Designing a minibinder for a bacterial phosphoadenosine phosphosulphate reductase domain-containing protein

Target sequence: MERVWTETFILWSETSEYREKVREAKGIINKALRQYTNPYVSYSGGKDSLCLLHLVLQEQNDVDIWHWDYGDTLMPRSIEKEILKNAREIGAKNIIIKKRGDNKHAREDYKFGYRHFFISLIQLKKEKGWDLGFIGIRKEESLRRERQYSHFFDKQSCYPILNFTWKDVWAYIVSNGISYPSIYDKYSKIYGWDKVRLVTFFDPEFDKFGSSNVDGVLMPEFRFEPLTRYQTD

Starting binder sequence: MISRVEIKDGTLYFYDENDNLVFRFPYAEEALYGQPYIFMIVLVASDDPEEAVEDVRRLIRQIRRLLREYRR

Predicted complex (target, then binder):
């Protein structure tokens, strides 16, 4: 990250507006930890999930962490190594990794293993007894997210950083000395720090395929048309 | 730097300027929906992010051509 941006995010982290948002997120996490017995953190390795993971680890250092490995056919192994290393550097202890090919029933020709993601999560919830998922959703990311997500809690999900802007996320990462995937520095040259994202199933670029409505465990948003029918034209 | 792509048995094979295999993408018929992953792969292999944008545009055009030929 360039010095001008590092300095900008450090200055932002010193504002009362930013500090109130962090305090709010911590308060929401503590409320969740009092009300639920067996939470997990959904960790993709992107900036939002990394910020979320660090926040949760400060309140419960042994929380279960669910990481989906997109595999060597979608995610370069150098990036996957950084994703796992960064989580361990901030104190992650219990990283549970699942990948495409763990279930024969999913439509593997569709969404690059999208159904496998949710089937694996459902199976893990049963196996581990997970009753709450911490999810790094931010309403700023799109008008659709702003309309769908108005509460910090939704059934079995908690959204502690719902009110974080891109500035708040980067200010948290920079001010806490958190390592992030190095590809963000390359993306920033093209998009700027306000638009950089690590590729996931749930990117807005996949909206036209009905996949971007689901960030991790948003069960009501699993229902969409199979995208393989769009390809058979 | 990824310079060339081939299709074989439903898989895209990405090669650098020295014909070294850099990446395999086994979802060839879905590759046009996977452009963000292709861009990420090209960007990882690049020292110049702005040049990588033009390289991705060339590779996507090449993939479109390969897909038309492959489906015959």
């Amino acid at each position: 990250m360039e010095r001008v941006w590092t300095e900008t995010f450090i200055l932002w982290s010193e504002t009362s507006e930013y500090r109130e948002k962090v305090r709010e997120a911590k308060g929401i996490i503590n409320k969740a930890l009092r009300q639920y017995t067996n939470p997990y953190v959904s960790y993709s390795g992107g900036k939002d999930s990394l910020c979320l993971l660090h926040l949760v680890l400060q309140e419960q250092n042994d929380v279960d962490i669910w990481h989906w490995d997109y595999g060597d056919t979608l995610m370069p192994r150098s990036i996957e190594k950084e994703i796992l290393k960064n989580a361990r550097e901030i104190g992650a202890k219990n990283i549970i990794i699942k990948k495409r090919g763990d279930n024969k029933h999913a439509r593997e020709d569709y969404k690059f293993g999208y159904r496998h993601f949710f089937i694996s999560l459902i199976q893990l919830k049963k196996e581990k007894g997970w009753d709450l998922g911490f999810i790094g959703i931010r309403k700023e990311e799109s008008l659709r997210r702003e309309r769908q997500y108005s509460h910090f809690f939704d059934k079995q999900s908690c959204y502690p950083i719902l009110n974080f802007t891109w500035k708040d996320v980067w200010a948290y990462i920079v001010s806490n000395g958190i390592s992030y995937p190095s590809i963000y520095d390359k993306y920033s040259k093209i998009y700027g720090w306000d638009k950089v994202r690590l590729v996931t199933f749930f990117d807005p670029e996949f909206d036209k395929f009905g996949s971007s409505n689901v960030d991790g465990v948003l069960m009501p948003e699993f229902r969409f048309e199979p995208l393989t029918r769009y390809q058979t034209d | 730097m990824i310079s060339r792509v081939e299709i074989k048995d439903g898989t895209l094979y990405f090669y650098d300027e020295n014909d070294n295999l850099v990446f395999r993408f086994p979802y060839a018929e879905e590759a046009l929906y996977g452009q963000p992953y292709i861009f990420m792969i090209v960007l990882v292999a690049s020292d110049d992010p702005e040049e990588a944008v033009e390289d991705v545009r060339r590779l996507i055009r090449q993939i479109r051509r390969l897909l038309r030929e492959y489906r015959r």

All structures and binding effects described here are computed predictions, not measurements.

1. What effect does R24S+L43I have on recognition of the target, compared with the template (the best design so far, here the starting binder)? Predicted recognition suffers. Leu43, in the binder's first helix, rests against target Ile183, Lys186, Tyr187 and Ile190, and isoleucine, which branches closer to the backbone, no longer reaches Ile183. Ser24 gives up a faint touch on target Thr73. The binder also moves, costing its Tyr27 a hydrogen bond to target Arg100.

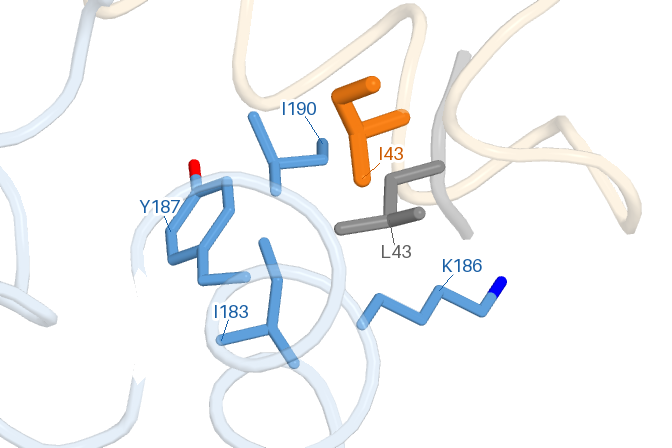
L43I beside target Ile183, Lys186, Tyr187 and Ile190, with the old side chain gray, the new one orange and target residues blue. Throughout, dashed lines are the polar contacts of just the one model drawn; only those that persist from model to model count as bonds in the text.

2. Is the Y37F+F39L mutant a poorer binder than the template? No, it is predicted to be better, and it becomes the template. Both swaps lie in the first helix. Phe37 keeps tyrosine's contacts with target Leu74, Phe112 and Val199, and shedding the hydroxyl may suit these nonpolar neighbours. The smaller Leu39 keeps target Tyr191 but lets go of Tyr187 and Ile190. Either swap could supply the gain.

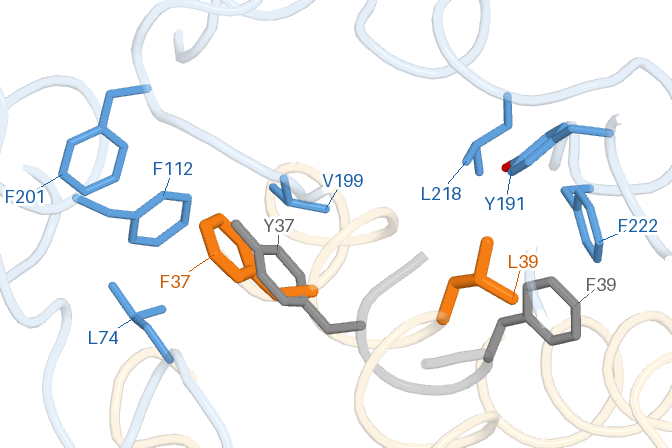
Y37F+F39L among target Leu74, Phe112, Tyr191 and Val199.

3. Does Q35M+P36L+M40W give better affinity than the template has? No, predicted affinity is far poorer, and the mutant cannot be placed reliably. In the template, Gln35 grazes target Leu218 and Phe222, Pro36 meets Val199 and Phe206, and Met40 nestles among Met75, Pro76, Ile79 and Ile183. Larger side chains at 36 and 40 may crowd this face of the helix.

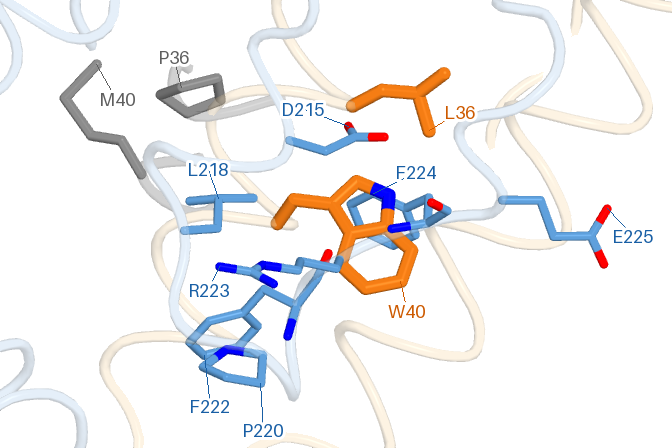
M40W and P36L laid onto the template's pose, with target Leu218, Phe222 and Phe224.

4. How would you characterise the outcome of Y27A+E30A+F37Y? Predicted binding is impaired. Tyr27, in a binder loop, hydrogen-bonds to target Arg100 and leans on Phe112, and alanine does neither. Ala30 trades a light touch on target Phe112 for one on Phe224, while Tyr37 keeps phenylalanine's partners. The binder shifts, and losing Tyr27 is a plausible cause, though it is not tested alone.

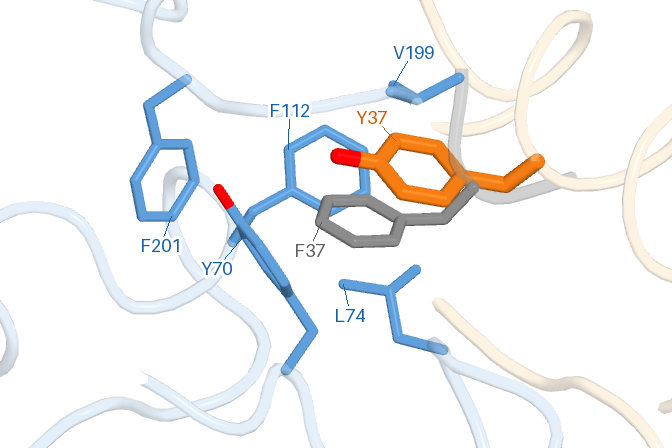
F37Y with target Tyr70, Leu74, Phe112 and Val199.

5. How does Y33S+L43W alter recognition of the target? Predicted recognition worsens sharply, leaving no dependable binding position. Serine removes the ring that binder Tyr33 lays against target Phe209. Tryptophan puts a much bulkier group where Leu43 fits against target Ile183, Lys186, Tyr187 and Ile190. The first helix may therefore lose contact at one spot and be crowded at another.

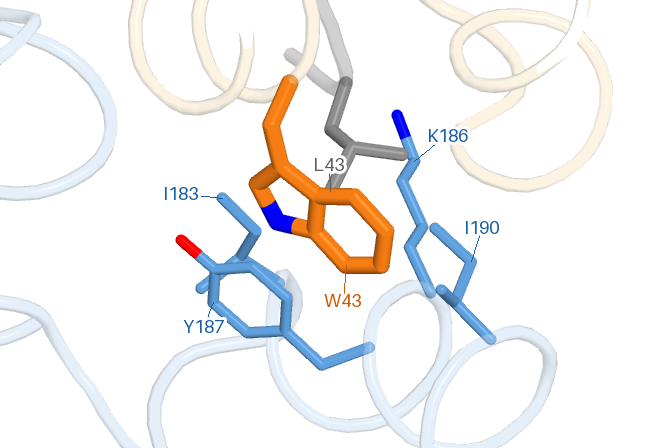
L43W laid onto the template's pose beside target Ile183, Lys186, Tyr187 and Ile190.

6. If you tried R24G+E29R+L39E, what would you anticipate for binding? The prediction is a decline, with the binder repositioned. Glu39 keeps leucine's contact with target Tyr191 and adds a hydrogen bond to it. Position 24 still brushes target Thr73, and position 29 still has no lasting partner. These contacts do not explain the decline, although glycine may loosen the binder's strand.

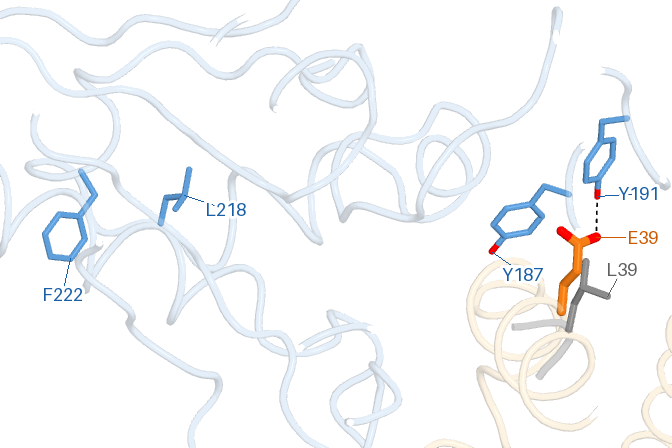
L39E near target Tyr187, Tyr191, Leu218 and Phe222.

7. What does E29G+L32R+V56I do to recognition? Recognition is predicted to suffer. None of the original residues, in the binder's first and second helices, holds the target steadily. In the shifted complex, Arg32 skims target Pro226 and Leu227, and Ile56 skims Phe222. Such light contacts explain little, but glycine at 29 could make the first helix less stable.

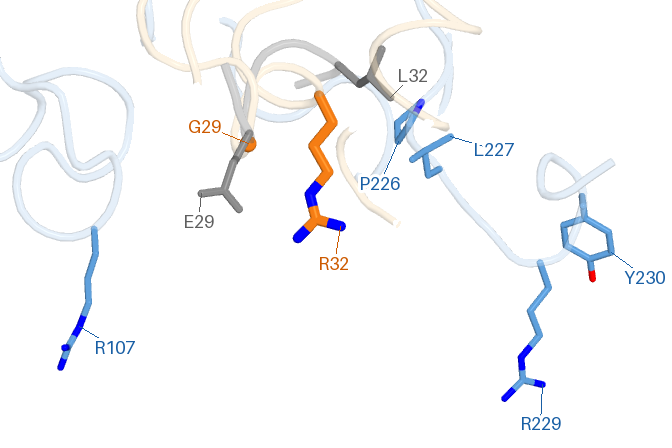
L32R and E29G with target Arg107, Pro226, Leu227 and Arg229.

8. Is the M40P+V44R mutant a poorer binder than the template? Yes, it is modelled as far poorer, with no trustworthy arrangement on the target. Binder Met40 and Val44 together cover target Pro76 and Ile79. Proline tends to break a helix, and arginine brings a long, charged side chain to this nonpolar patch, so either could be responsible.

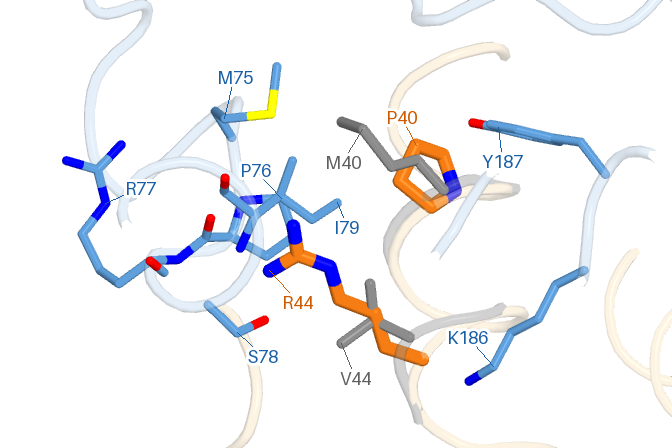
M40P+V44R laid onto the template's pose near target Met75, Pro76, Ile79 and Lys186.

9. Does F23Y+A31K+I60L improve on the template's affinity? No, computed affinity is much poorer. Phe23, on a binder strand, lies against target Asp72, Thr73 and Leu74, whereas Tyr23 hydrogen-bonds to the backbone of Thr73 and Leu74. Previously unengaged helix positions also reach the target, Lys31 grazing Pro226 and Leu60 meeting Phe222. However, the binder moves and its Tyr27 loses target Arg100 and Phe112, which may outweigh those additions.

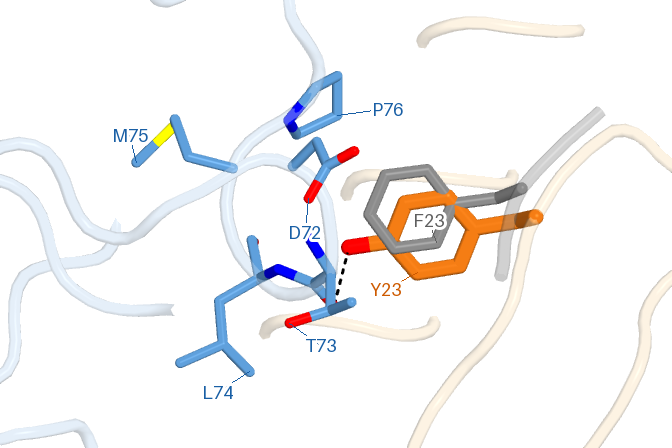
F23Y beside target Asp72, Thr73 and Leu74.

10. How would you describe binding after P26F+L39K+M40L? It is predicted to be severely impaired, and no convincing complex emerges. In the template, the loop residue Pro26 meets target Thr73, Leu39 meets Tyr191, and Met40 sits by Pro76 and Ile79. The swaps relax the loop, add a charge and replace a flexible side chain with a branched one. Their effects cannot be separated.

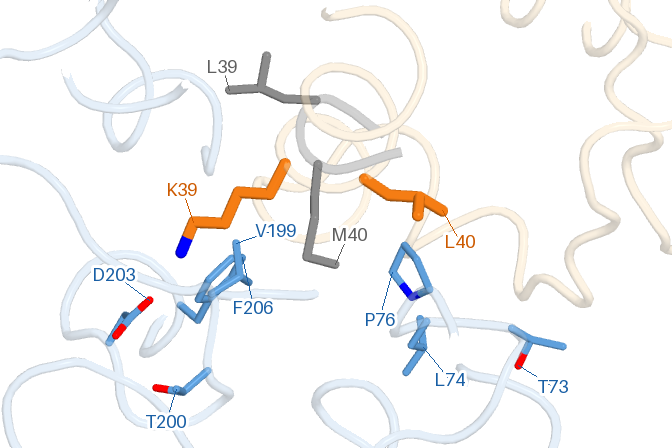
M40L and L39K laid onto the template's pose, with target Leu74, Pro76, Val199 and Phe206.

11. How does L32P+S46P change recognition? Predicted recognition becomes far worse, and the binder's placement is uncertain. Leu32 has no steady target partner, but proline there may distort the first helix. Ser46, in the loop after that helix, hydrogen-bonds through its backbone to target Lys186, and proline could disturb the shape that permits this bond.

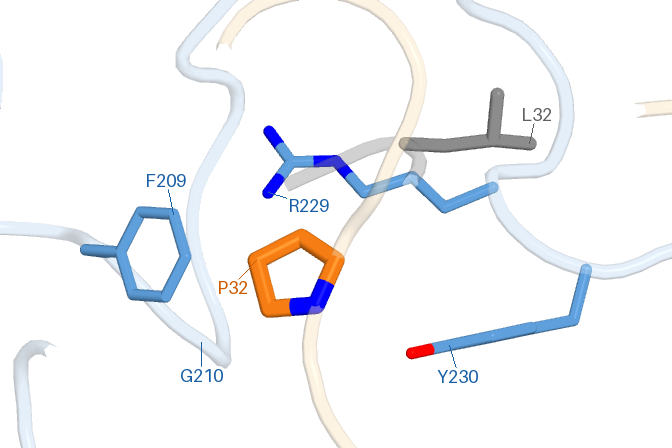
L32P laid onto the template's pose near target Phe209, Gly210, Arg229 and Tyr230.

12. What would you expect from trying F23Y+R24K+R68L? Essentially no change in binding is predicted, and the template stays. Tyr23 hydrogen-bonds to the backbone of target Thr73 but leaves Asp72 and Leu74. Lys24 drops a marginal contact with Thr73, and position 68 remains unengaged. Elsewhere, binder Ile41 gains target Pro76 while Leu39 loses Tyr191. F23Y therefore seems tolerable, and is unlikely to explain mutant 9 by itself.

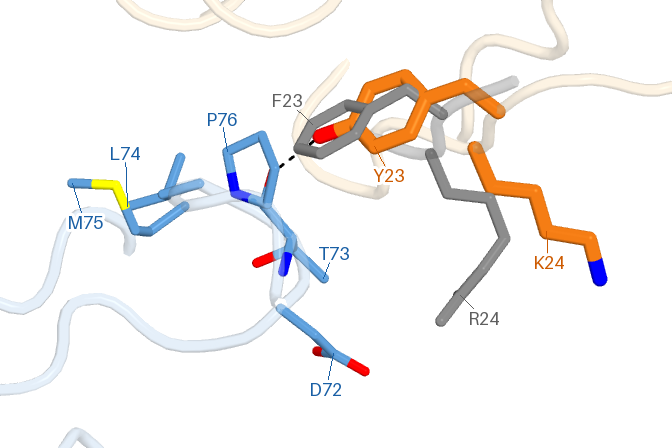
F23Y and R24K beside target Asp72, Thr73, Leu74 and Pro76.

13. What effect does E30A+F37Y+S46L have on recognition? Predicted recognition suffers badly, with no reliable fit to the target. The swaps remove Glu30's slight contact with target Phe112, return a hydroxyl beside Leu74 and Val199, and enlarge the loop residue bonded to Lys186. Mutant 4 shares the first two swaps and declines less, which casts suspicion on S46L, although the backgrounds differ.

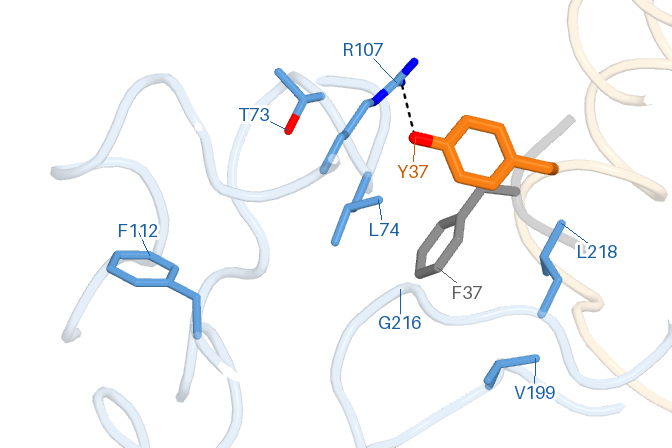
F37Y with target Leu74, Phe112 and Val199.

14. Is the S46F+R71G mutant a poorer binder than the template? Yes, far poorer by prediction, and its position is unresolved. Arg71, near the binder's end, has no lasting target contact, so Ser46 is the likelier source. Its bond to target Lys186 uses the backbone, but a small polar side chain may help shape the loop in a way that proline, leucine and phenylalanine cannot.

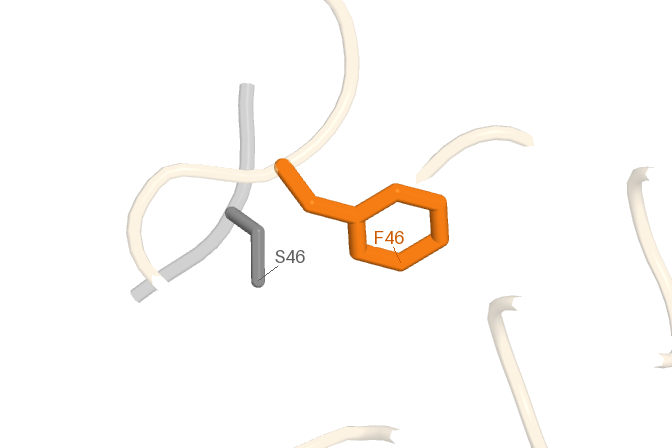
S46F laid onto the template's pose, with no target residue close enough to be drawn.

15. Does R24E+M40Q+E50R give better affinity than the template has? Yes, predicted affinity is far better, and this mutant becomes the template. Gln40 keeps methionine's contacts with target Ile79 and Ile183, leaves Met75 and Pro76, and hydrogen-bonds to Tyr187 and the backbone of Val199. Its slim chain and amide tip seem suited to a nonpolar site with polar partners within reach. Arg50, in the second helix, adds a bond to the backbone of target Lys189, while Glu24 has no steady partner. As the binder resettles, its Phe23 leaves the target, Tyr27 bonds to target Thr73, and Tyr33 bonds to the backbone of Ser211. The swaps share the credit.

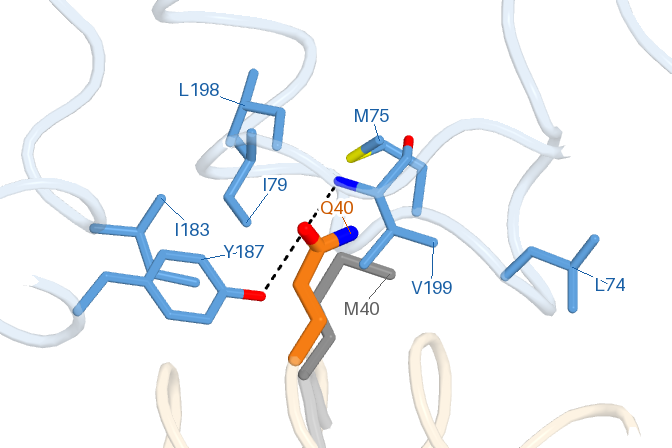
M40Q among target Ile79, Ile183, Tyr187 and Val199.

16. How would you characterise the outcome of E30A+L32K? Predicted binding is greatly impaired. In the new template, Glu30 rests against target Phe112 and Phe209, and alanine loses both. Lys32 exchanges leucine's light touch on target Val214 for glancing contacts with Asp207, Gly210 and Ser212. The binder also shifts, pulling its Pro26 and Tyr27 from target Thr73, so the damage appears to spread beyond the swaps.

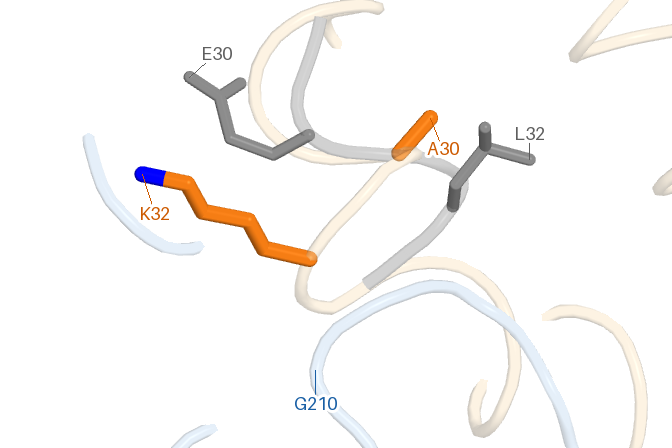
L32K and E30A near target Gly210, with the template laid onto the new pose.

17. How does A31G+L32K alter recognition? Predicted recognition worsens greatly. Position 31 has no steady contact before or after, while Lys32 leaves target Val214 for Tyr110. With the binder displaced, its Phe25 and Tyr27 lose target Leu74, and Tyr27 loses its bond to Thr73. Sharing L32K with mutant 16 makes lysine a suspect, though glycine may also weaken the helix.

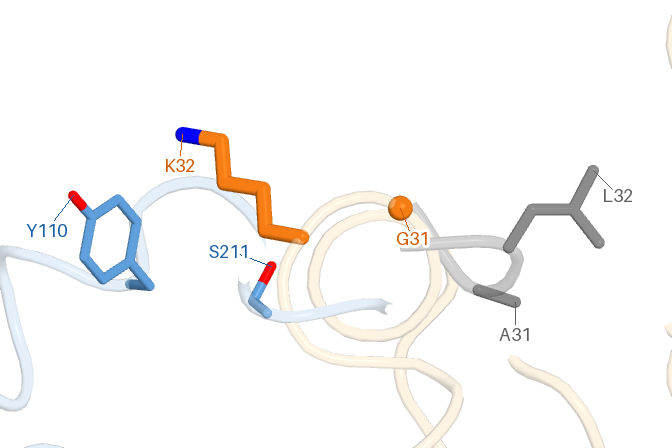
L32K and A31G near target Tyr110 and Ser211, with the template laid onto the new pose.

18. If you tried G34Y+P36F+F37Y, what would you anticipate? A large decline in binding is predicted. Tyr34 reaches target Leu74, and Phe36 trades Met219 for Ser211 and Val214. Tyr37 bonds to the backbone of target Thr200 and Phe201 but loses Tyr70, Phe112 and Phe206. The added bulk may force the first helix to reseat, since binder Phe25 also loses target Leu74 and Phe112, and Tyr27 loses its bond to Thr73.

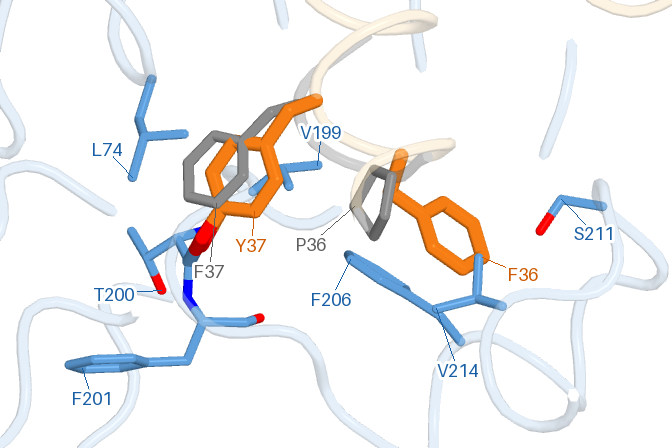
P36F and F37Y among target Leu74, Val199, Thr200, Phe201 and Phe206.

The best design overall is mutant 15, which carries R24E+Y37F+F39L+M40Q+E50R. It has a confidently modelled interface and is predicted to bind far better than the starting design.

Final binder sequence: MISRVEIKDGTLYFYDENDNLVFEFPYAEEALYGQPFILQIVLVASDDPREAVEDVRRLIRQIRRLLREYRR

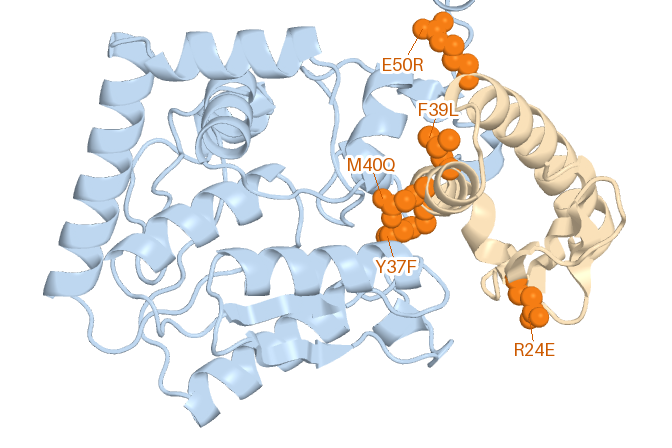
The final complex, with the target pale blue, the binder pale orange and side chains that differ from the start shown as orange spheres.

The predictions favor a binder whose first helix carries most of the interface. They favor phenylalanine at 37 against target Tyr70, Leu74, Phe112, Val199 and Phe206, and glutamine at 40 bonded to Tyr187 and the Val199 backbone. Compact nonpolar residues surround these: Pro36 by target Val199, Leu39 by Phe222, Leu43 by Tyr187 and Ile190, and Val44 by Pro76 and Ile79.

On one flank, the favored design keeps binder Phe25, Tyr27, Glu30 and Tyr33 against the target surface around Leu74, Arg100, Phe112 and Phe209. On the other, the backbone of binder residues 43, 44 and 46 holds target Lys186, with serine preferred at 46, and Arg50 reaches the Lys189 backbone.

The predictions disfavor mutants with extra bulk at 34, 36, 43 or 46, tryptophan or leucine at 40, tyrosine at 37, charge at 32, 39 or 44, trimmed side chains at 27, 30 or 33, or new prolines or glycines in the first helix. Because every swap comes in combination, these preferences are inferences. New hydrogen bonds appear to help most when the surrounding contacts survive.